# Substitutions in a minibinder against a tRNA-binding domain

The binder covers a patch of strands and loops on the tRNA-binding domain of the Blochmanniella floridana phenylalanine--tRNA ligase beta subunit. Isoleucines give this surface a hydrophobic character, with asparagines, threonines and a lysine offering polar contacts.

Target sequence: SNKFYGIVIAKIIECQVHPSLADTWIMTVNSGGGNIINIITNNMNYNKNTKVVVANIGAILPNGNIIKQINIQGRKSEGVLCTFSMLGLNYYTQKGIIELPIDAPIGCNFY

Starting binder, a helical design of 80 residues: MIDFDNIAKLLVLLYKTKNKEEEFKKVLKEFEDFGFSYDKVEKFFYENEDKFKKLYEYYKKGDEEEAQDFALFLIGLLSL

Predicted structure:
Amino acid sequence: SNKFYGIVIAKIIECQVHPSLADTWIMTVNSGGGNIINIITNNMNYNKNTKVVVANIGAILPNGNIIKQINIQGRKSEGVLCTFSMLGLNYYTQKGIIELPIDAPIGCNFY
Amino acid sequence: MIDFDNIAKLLVLLYKTKNKEEEFKKVLKEFEDFGFSYDKVEKFFYENEDKFKKLYEYYKKGDEEEAQDFALFLIGLLSL
């Protein structure tokens, strides 16, 4: 079902500074099954090997937003690092992107 | 559904009105209609003013695709 397509457990495998925007990072992310993508964000507190939740291109967030590829100053962003709020899990008031335990299975659907 | 076109226009207006105190405050207030906190948006603007400038420049040039992508990027950052 497309309902849960593209919202998966993933791992940050590399972080680099965006060449032309202050406080902006390009995260290289392994979202399972050989799917390596770049995601552009200002969330620099997360290090290599952090387990995260990614909404891939084509994913539909609970608010109806459909994730698309965007181009930011010559660099592609191919997904979104999810927060609990983005996924409708507002019981968790934690700010920032979701971090999962080191043993969380890359490529599996988050819910 | 979220109306991304209306939010994108407000993002452009924040930069356009940044030196016009009363107008700037009104634009900040309008974000509340879309569920964003006035204080959060104001802080986000000052922390990311360089990005708002780039968005405004794209809109002024009529670079529609670049402006749309940059607005989506900013909305994503604001949602963190």

All structures and outcomes here are computed rather than measured, and come from scoring the interface of predicted complexes. Each mutant is compared with the parent sequence, meaning the best design up to that point.

## K54V

Binder K54, in helix 3, rests against target L21 and Q73. The valine mutant scores far above the starting design and becomes the parent sequence. V54 only grazes those two residues, and binder F4 loses contact with target N65, so the contacts do not explain the gain.

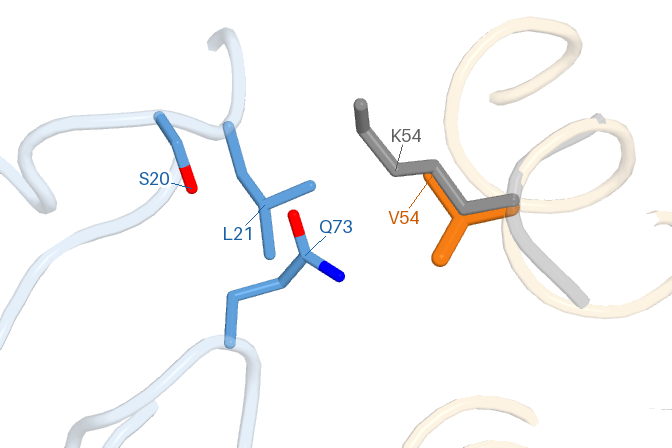
K54V near target L21 and Q73, with the old side chain gray, the new one orange and target residues blue. Throughout, dashed lines are the polar contacts of just the one model drawn; a bond that most other predictions lack is treated as absent in the text.

## D69E

In helix 4, binder D69 forms a salt bridge with target K68, touches I70 and hydrogen-bonds to the N71 backbone. Glutamate scores far below the parent sequence. E69 keeps only the I70 contact, and binder L72 parts from target K68. The charge is unchanged, so the extra methylene probably misplaces the carboxylate.

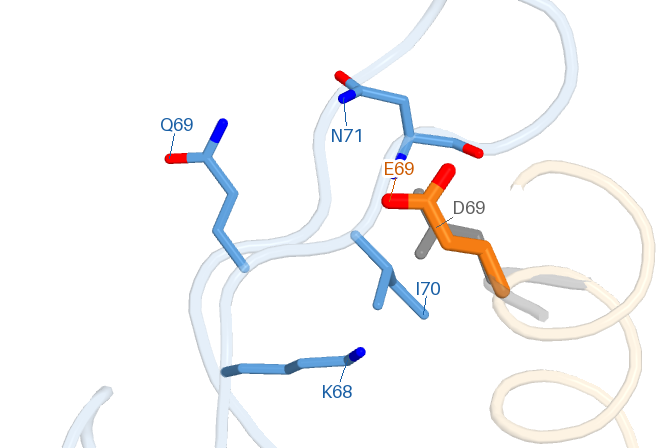
D69E beside target K68, I70 and N71.

## D50K+F73Y

Binder D50, in helix 3, brushes target A22, while F73, in helix 4, sits against target I40 and I72. This pair falls far below the parent sequence, and the complex cannot be modelled with confidence. Burying a hydroxyl among isoleucines could be costly, but the charge reversal may also contribute.

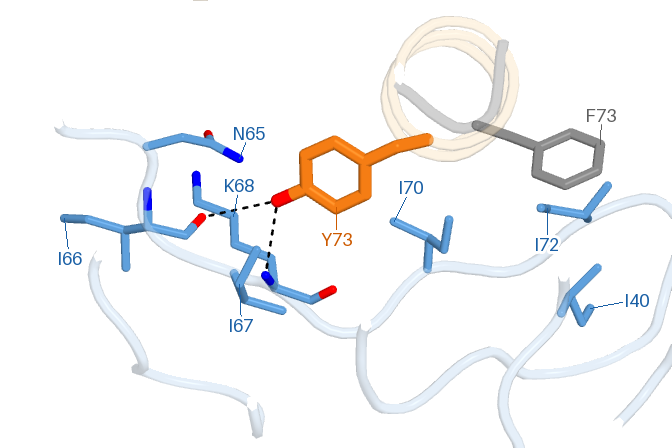
F73Y among target residues including I40, I70 and I72.

## G76N

Binder G76, in helix 4, makes marginal contact with target M86. Asparagine scores about level with the parent sequence and is not kept. Its side chain reaches target V80 and M86, apparently too lightly to matter.

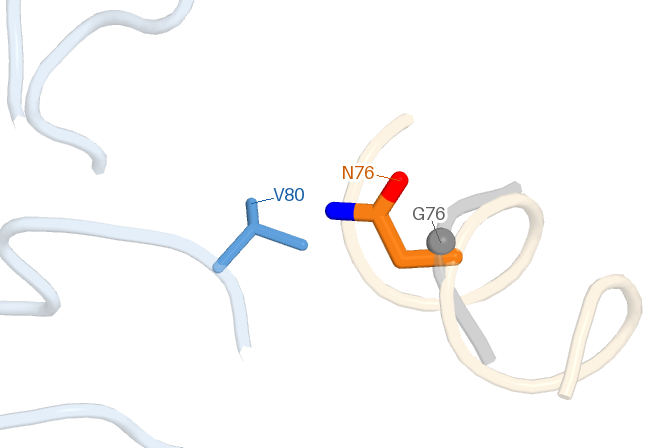
G76N next to target V80.

## G76N+L80M

The same asparagine is paired with a substitution at the binder's last residue, L80, which loosely borders target T41, N42, L81, T83, M86 and I97. The mutant scores above the parent sequence, and both substitutions carry forward.

N76 now hydrogen-bonds to target N65 and lies against V80. M80 settles onto target T83 and M86, with a hydrogen bond from its backbone to T83. Flexible methionine may seat the chain end better and so position the asparagine, though L80M is not tested alone.

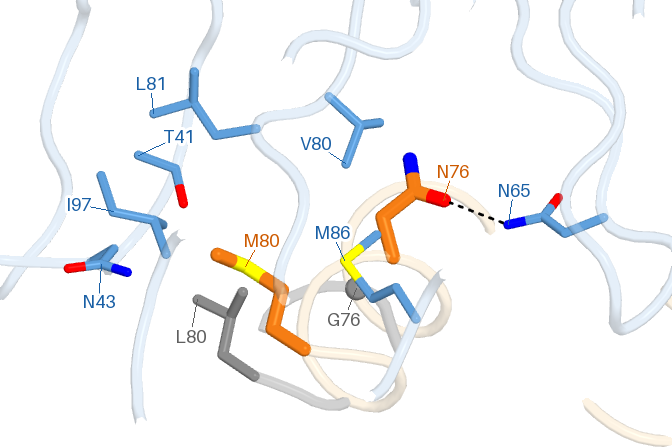
G76N+L80M with target residues including N65, V80 and M86.

## F73L

The ring of binder F73 covers target strand residues I40 and I72. Leucine leaves the score essentially unchanged, and F73 stays. L73 holds both contacts and adds target I70; elsewhere, binder K51 gains packing against target T24 and binder L72 loses target K68. Hydrophobic bulk seems to matter more here than aromaticity.

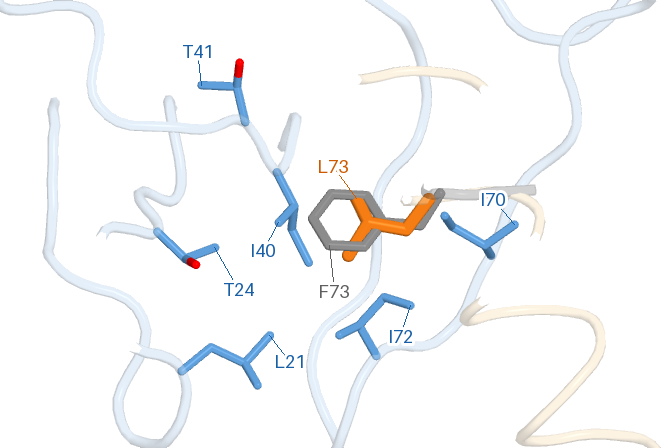
F73L facing target I40, I70 and I72.

## I75V

Binder I75, in helix 4, just reaches target N65. The mutant scores on a par with the parent sequence, which stands. Valine makes the same glancing contact, suggesting that the removed carbon contributes little.

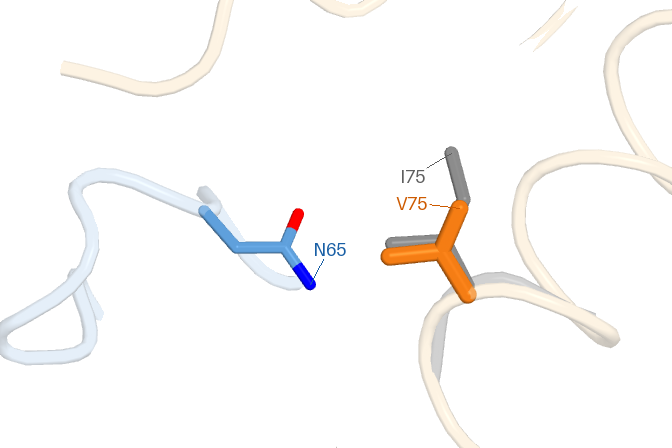
I75V near target N65.

## F4Q

Binder F4, in helix 1, has no stable target contact in the parent sequence. With glutamine, the design scores above that sequence and replaces it. Q4 hydrogen-bonds to target N65, K68 and the I66 backbone, and binder M1 gains contact with target N63. An amide both donates and accepts hydrogen bonds, which likely suits this polar stretch better than a phenyl ring does.

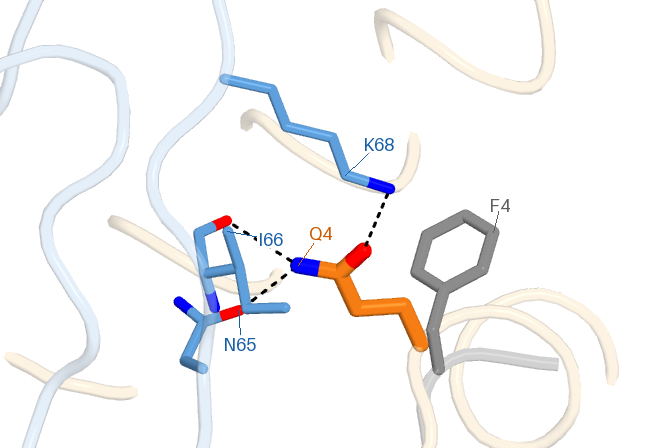
F4Q alongside target N65, I66 and K68.

## Q68R

Binder Q68 lies in helix 4 without a consistent target partner. Arginine scores about the same and is not adopted. It places a positive charge near target K68, but any repulsion appears minor, perhaps because both side chains are flexible.

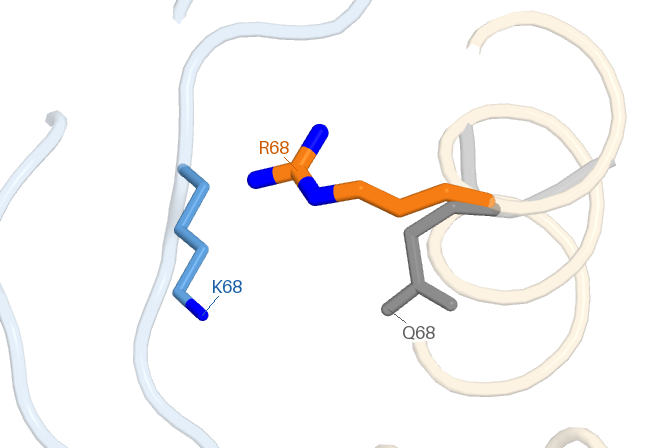
Binder substitution Q68R near target K68.

## K51R

From helix 3, binder K51 hydrogen-bonds to target T24 and the A22 backbone. The score holds steady with arginine, so lysine remains. R51 keeps T24 and shifts its backbone partner to target D23, while target N63 gains a hydrogen bond from binder S79 and loses binder M1. Either long donor seems to serve.

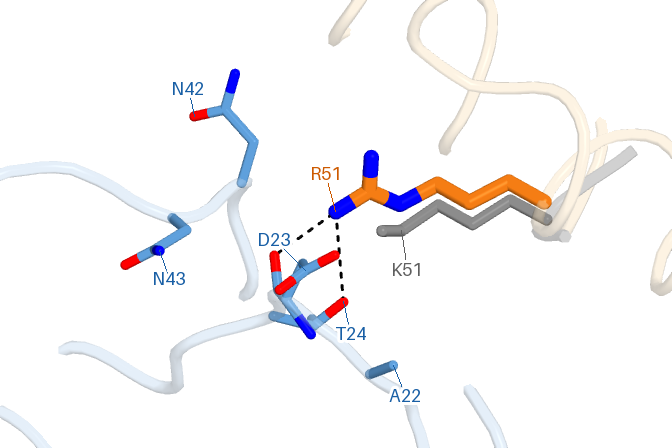
K51R beside target A22, D23 and T24.

## D39E

Binder D39, in helix 3, makes no lasting contact with the target. Glutamate scores level with the parent sequence and is dropped. It preserves the charge and likewise stays out of the interface.

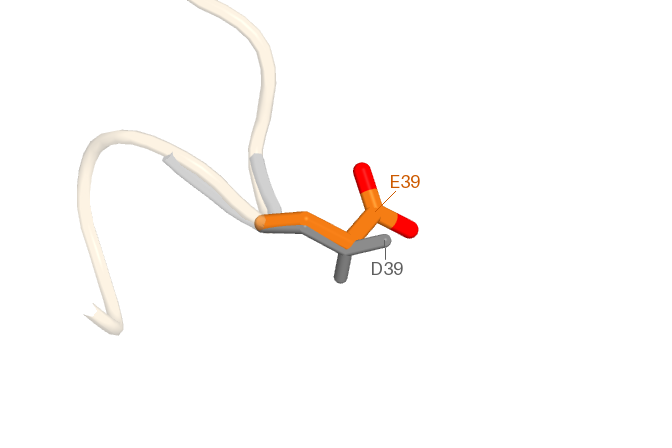
D39E, with no target residue close enough to draw.

## I7V

In helix 1, binder I7 has no regular target contact. Shortening it to valine scores much the same, and isoleucine is retained. V7 finds no partner either, and the binder apparently tolerates the smaller side chain.

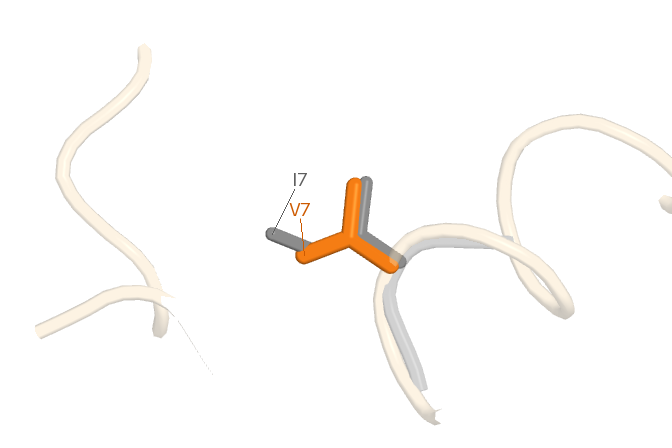
I7V, with no target residue within drawing range.

## Y38F

Binder Y38, in helix 3, also sits away from the interface. Phenylalanine scores neither clearly above nor below the parent sequence and is set aside. F38 gains no target contact, and the hydroxyl seems dispensable.

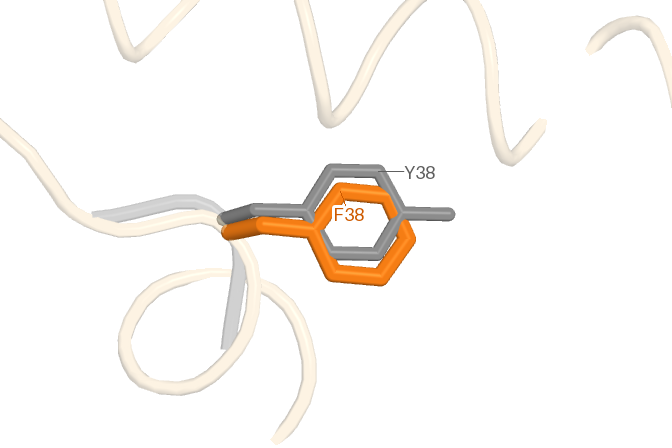
Y38F, too far from the target for any of its residues to appear.

## F70M+M80Q

Binder F70, in helix 4, lies against target L21 and I72, and binder M80 against target T83 and M86. The double mutant scores below the parent sequence and is discarded.

M70 keeps I72 but loses L21, whereas Q80 retains methionine's contacts and adds a hydrogen bond to the target L81 backbone. Binder M1, Q4 and L77 lose their links to target N63, I66 and T41, respectively. Reduced hydrophobic coverage may outweigh the added bond, but neither substitution can be blamed alone.

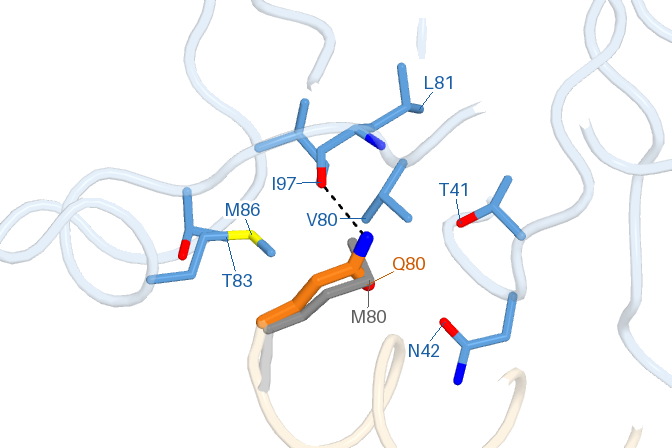
M80Q with target residues including L81, T83 and M86.

## M1Y

The binder's first residue, M1, leans on target N63. Tyrosine makes no real difference to the score and is not carried forward. Y1 meets target I60 instead, binder I2 moves its packing and backbone hydrogen bond from target N63 to G64, and binder S79 bonds to N63. The terminus seems to exchange one comparable arrangement for another.

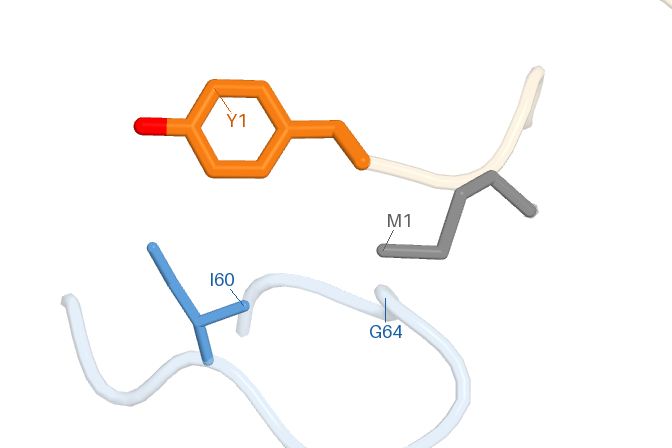
M1Y near target I60 and G64, with the old binder laid onto the new pose.

## F36L

Binder loop residue F36 skims target N63. The leucine mutant roughly matches the parent sequence, so F36 stays. L36 has no steady target contact, while binder S79 gains a hydrogen bond to N63. The ring probably adds little to the interface.

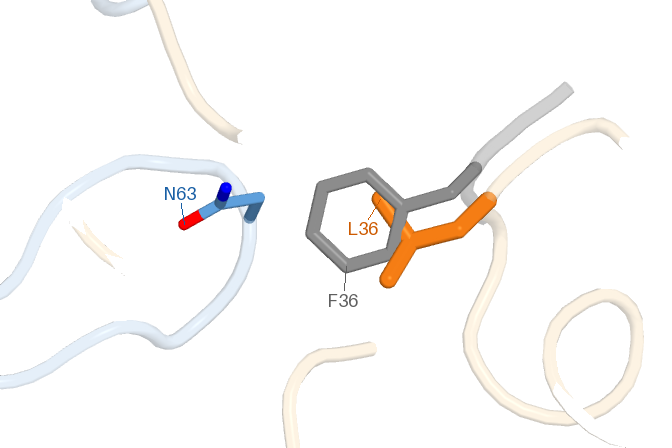
F36L near target N63.

## K51R+Q68R

Here two arginines replace binder K51, which bonds to target A22 and T24, and Q68, which has no stable partner. Together they score about level with the parent sequence, and neither is kept. R51 again bonds to target D23 and T24, and R68 approaches target K68. Binder M1 and I2 shift from target N63 to I60 and G64, and binder F73 adds target T41, with no evident net benefit.

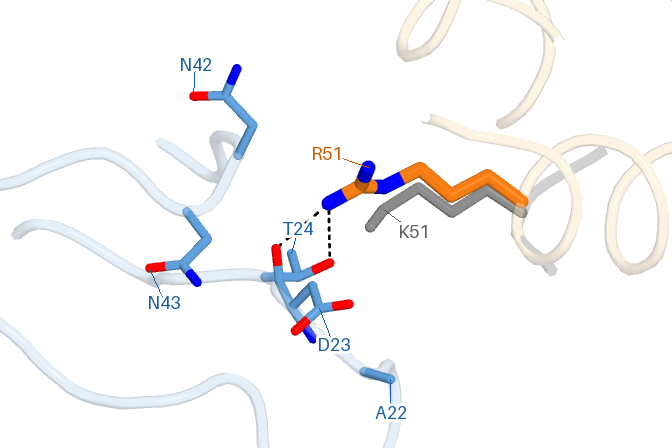
K51R in the double mutant, beside target A22, D23 and T24.

## V54K

This substitution restores the original lysine at binder V54, which lightly touches target L21 and Q73. The mutant scores about the same as the parent sequence, and valine stays. K54 now only grazes Q73, and binder I2 gains contact with target G64. Valine's large earlier advantage may depend on the surrounding sequence; the contacts do not show why.

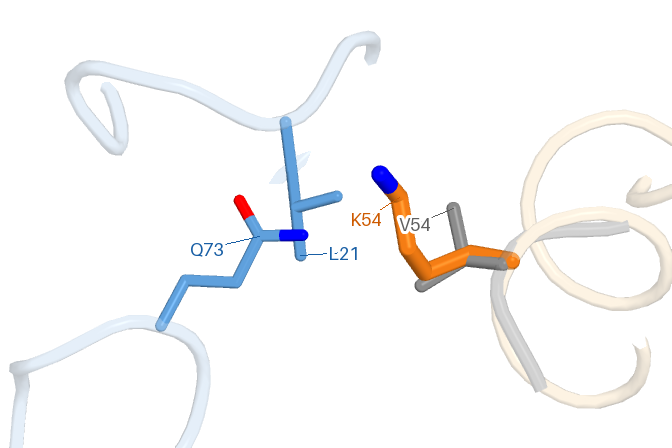
V54K near target L21 and Q73.

## N76L

Binder N76 hydrogen-bonds to target N65 and rests on V80. Leucine scores below the parent sequence, so asparagine is retained. L76 contacts target V80 and M86, and binder Y58 gains a hydrogen bond to target Q73, but the N65 bond is gone. Also lost are the binder M1 contact and I2 backbone bond with target N63, and the binder Q4 bond to target I66. The amide may help secure this polar network in a way that hydrophobic contact cannot.

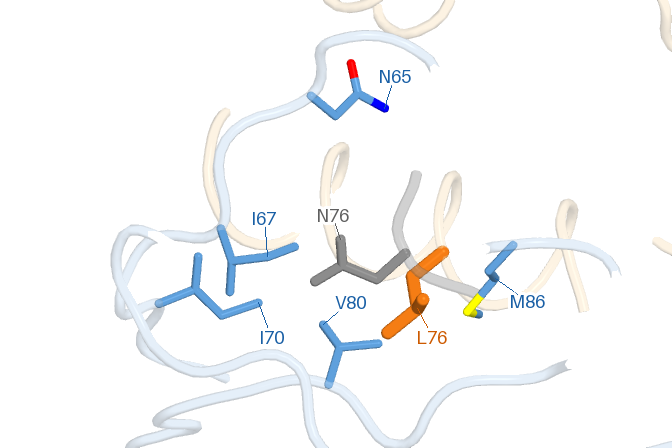
N76L among target residues including N65, V80 and M86.

## F4Q+K54V+G76N+L80M

The best design overall carries these four substitutions, scores far above the starting binder and has a confidently predicted interface.

Final sequence: MIDQDNIAKLLVLLYKTKNKEEEFKKVLKEFEDFGFSYDKVEKFFYENEDKFKVLYEYYKKGDEEEAQDFALFLINLLSM

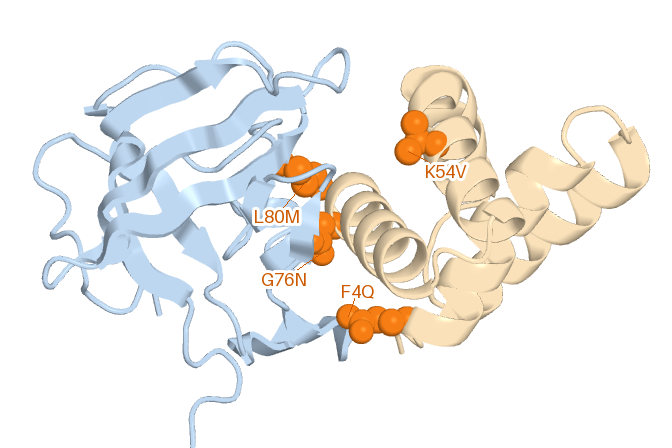
The final complex, with the target pale blue, the binder pale orange and the substituted side chains as orange spheres.

The predictions favor a binder that lays the hydrophobic face of helix 4, formed by F70, L72, F73 and L77, across target L21, I40, T41, I70 and I72. Leucine serves about as well as phenylalanine at binder position 73. Methionine at position 80, paired with N76, extends the coverage to target T83 and M86.

Around that face, they favor well-placed polar groups: amides at binder positions 4 and 76 for target N65 and its neighbors, a short aspartate at 69 for the target N71 backbone, and lysine or arginine at 51 for target T24. Valine at binder position 54 helps greatly in the starting sequence but is interchangeable with lysine in the final one, and conservative substitutions away from the interface change little.

In these models, the binder substitutions to avoid are a longer acid at 69, leucine in place of the amide at 76, and the pairs D50K+F73Y and F70M+M80Q, whose individual effects remain unresolved.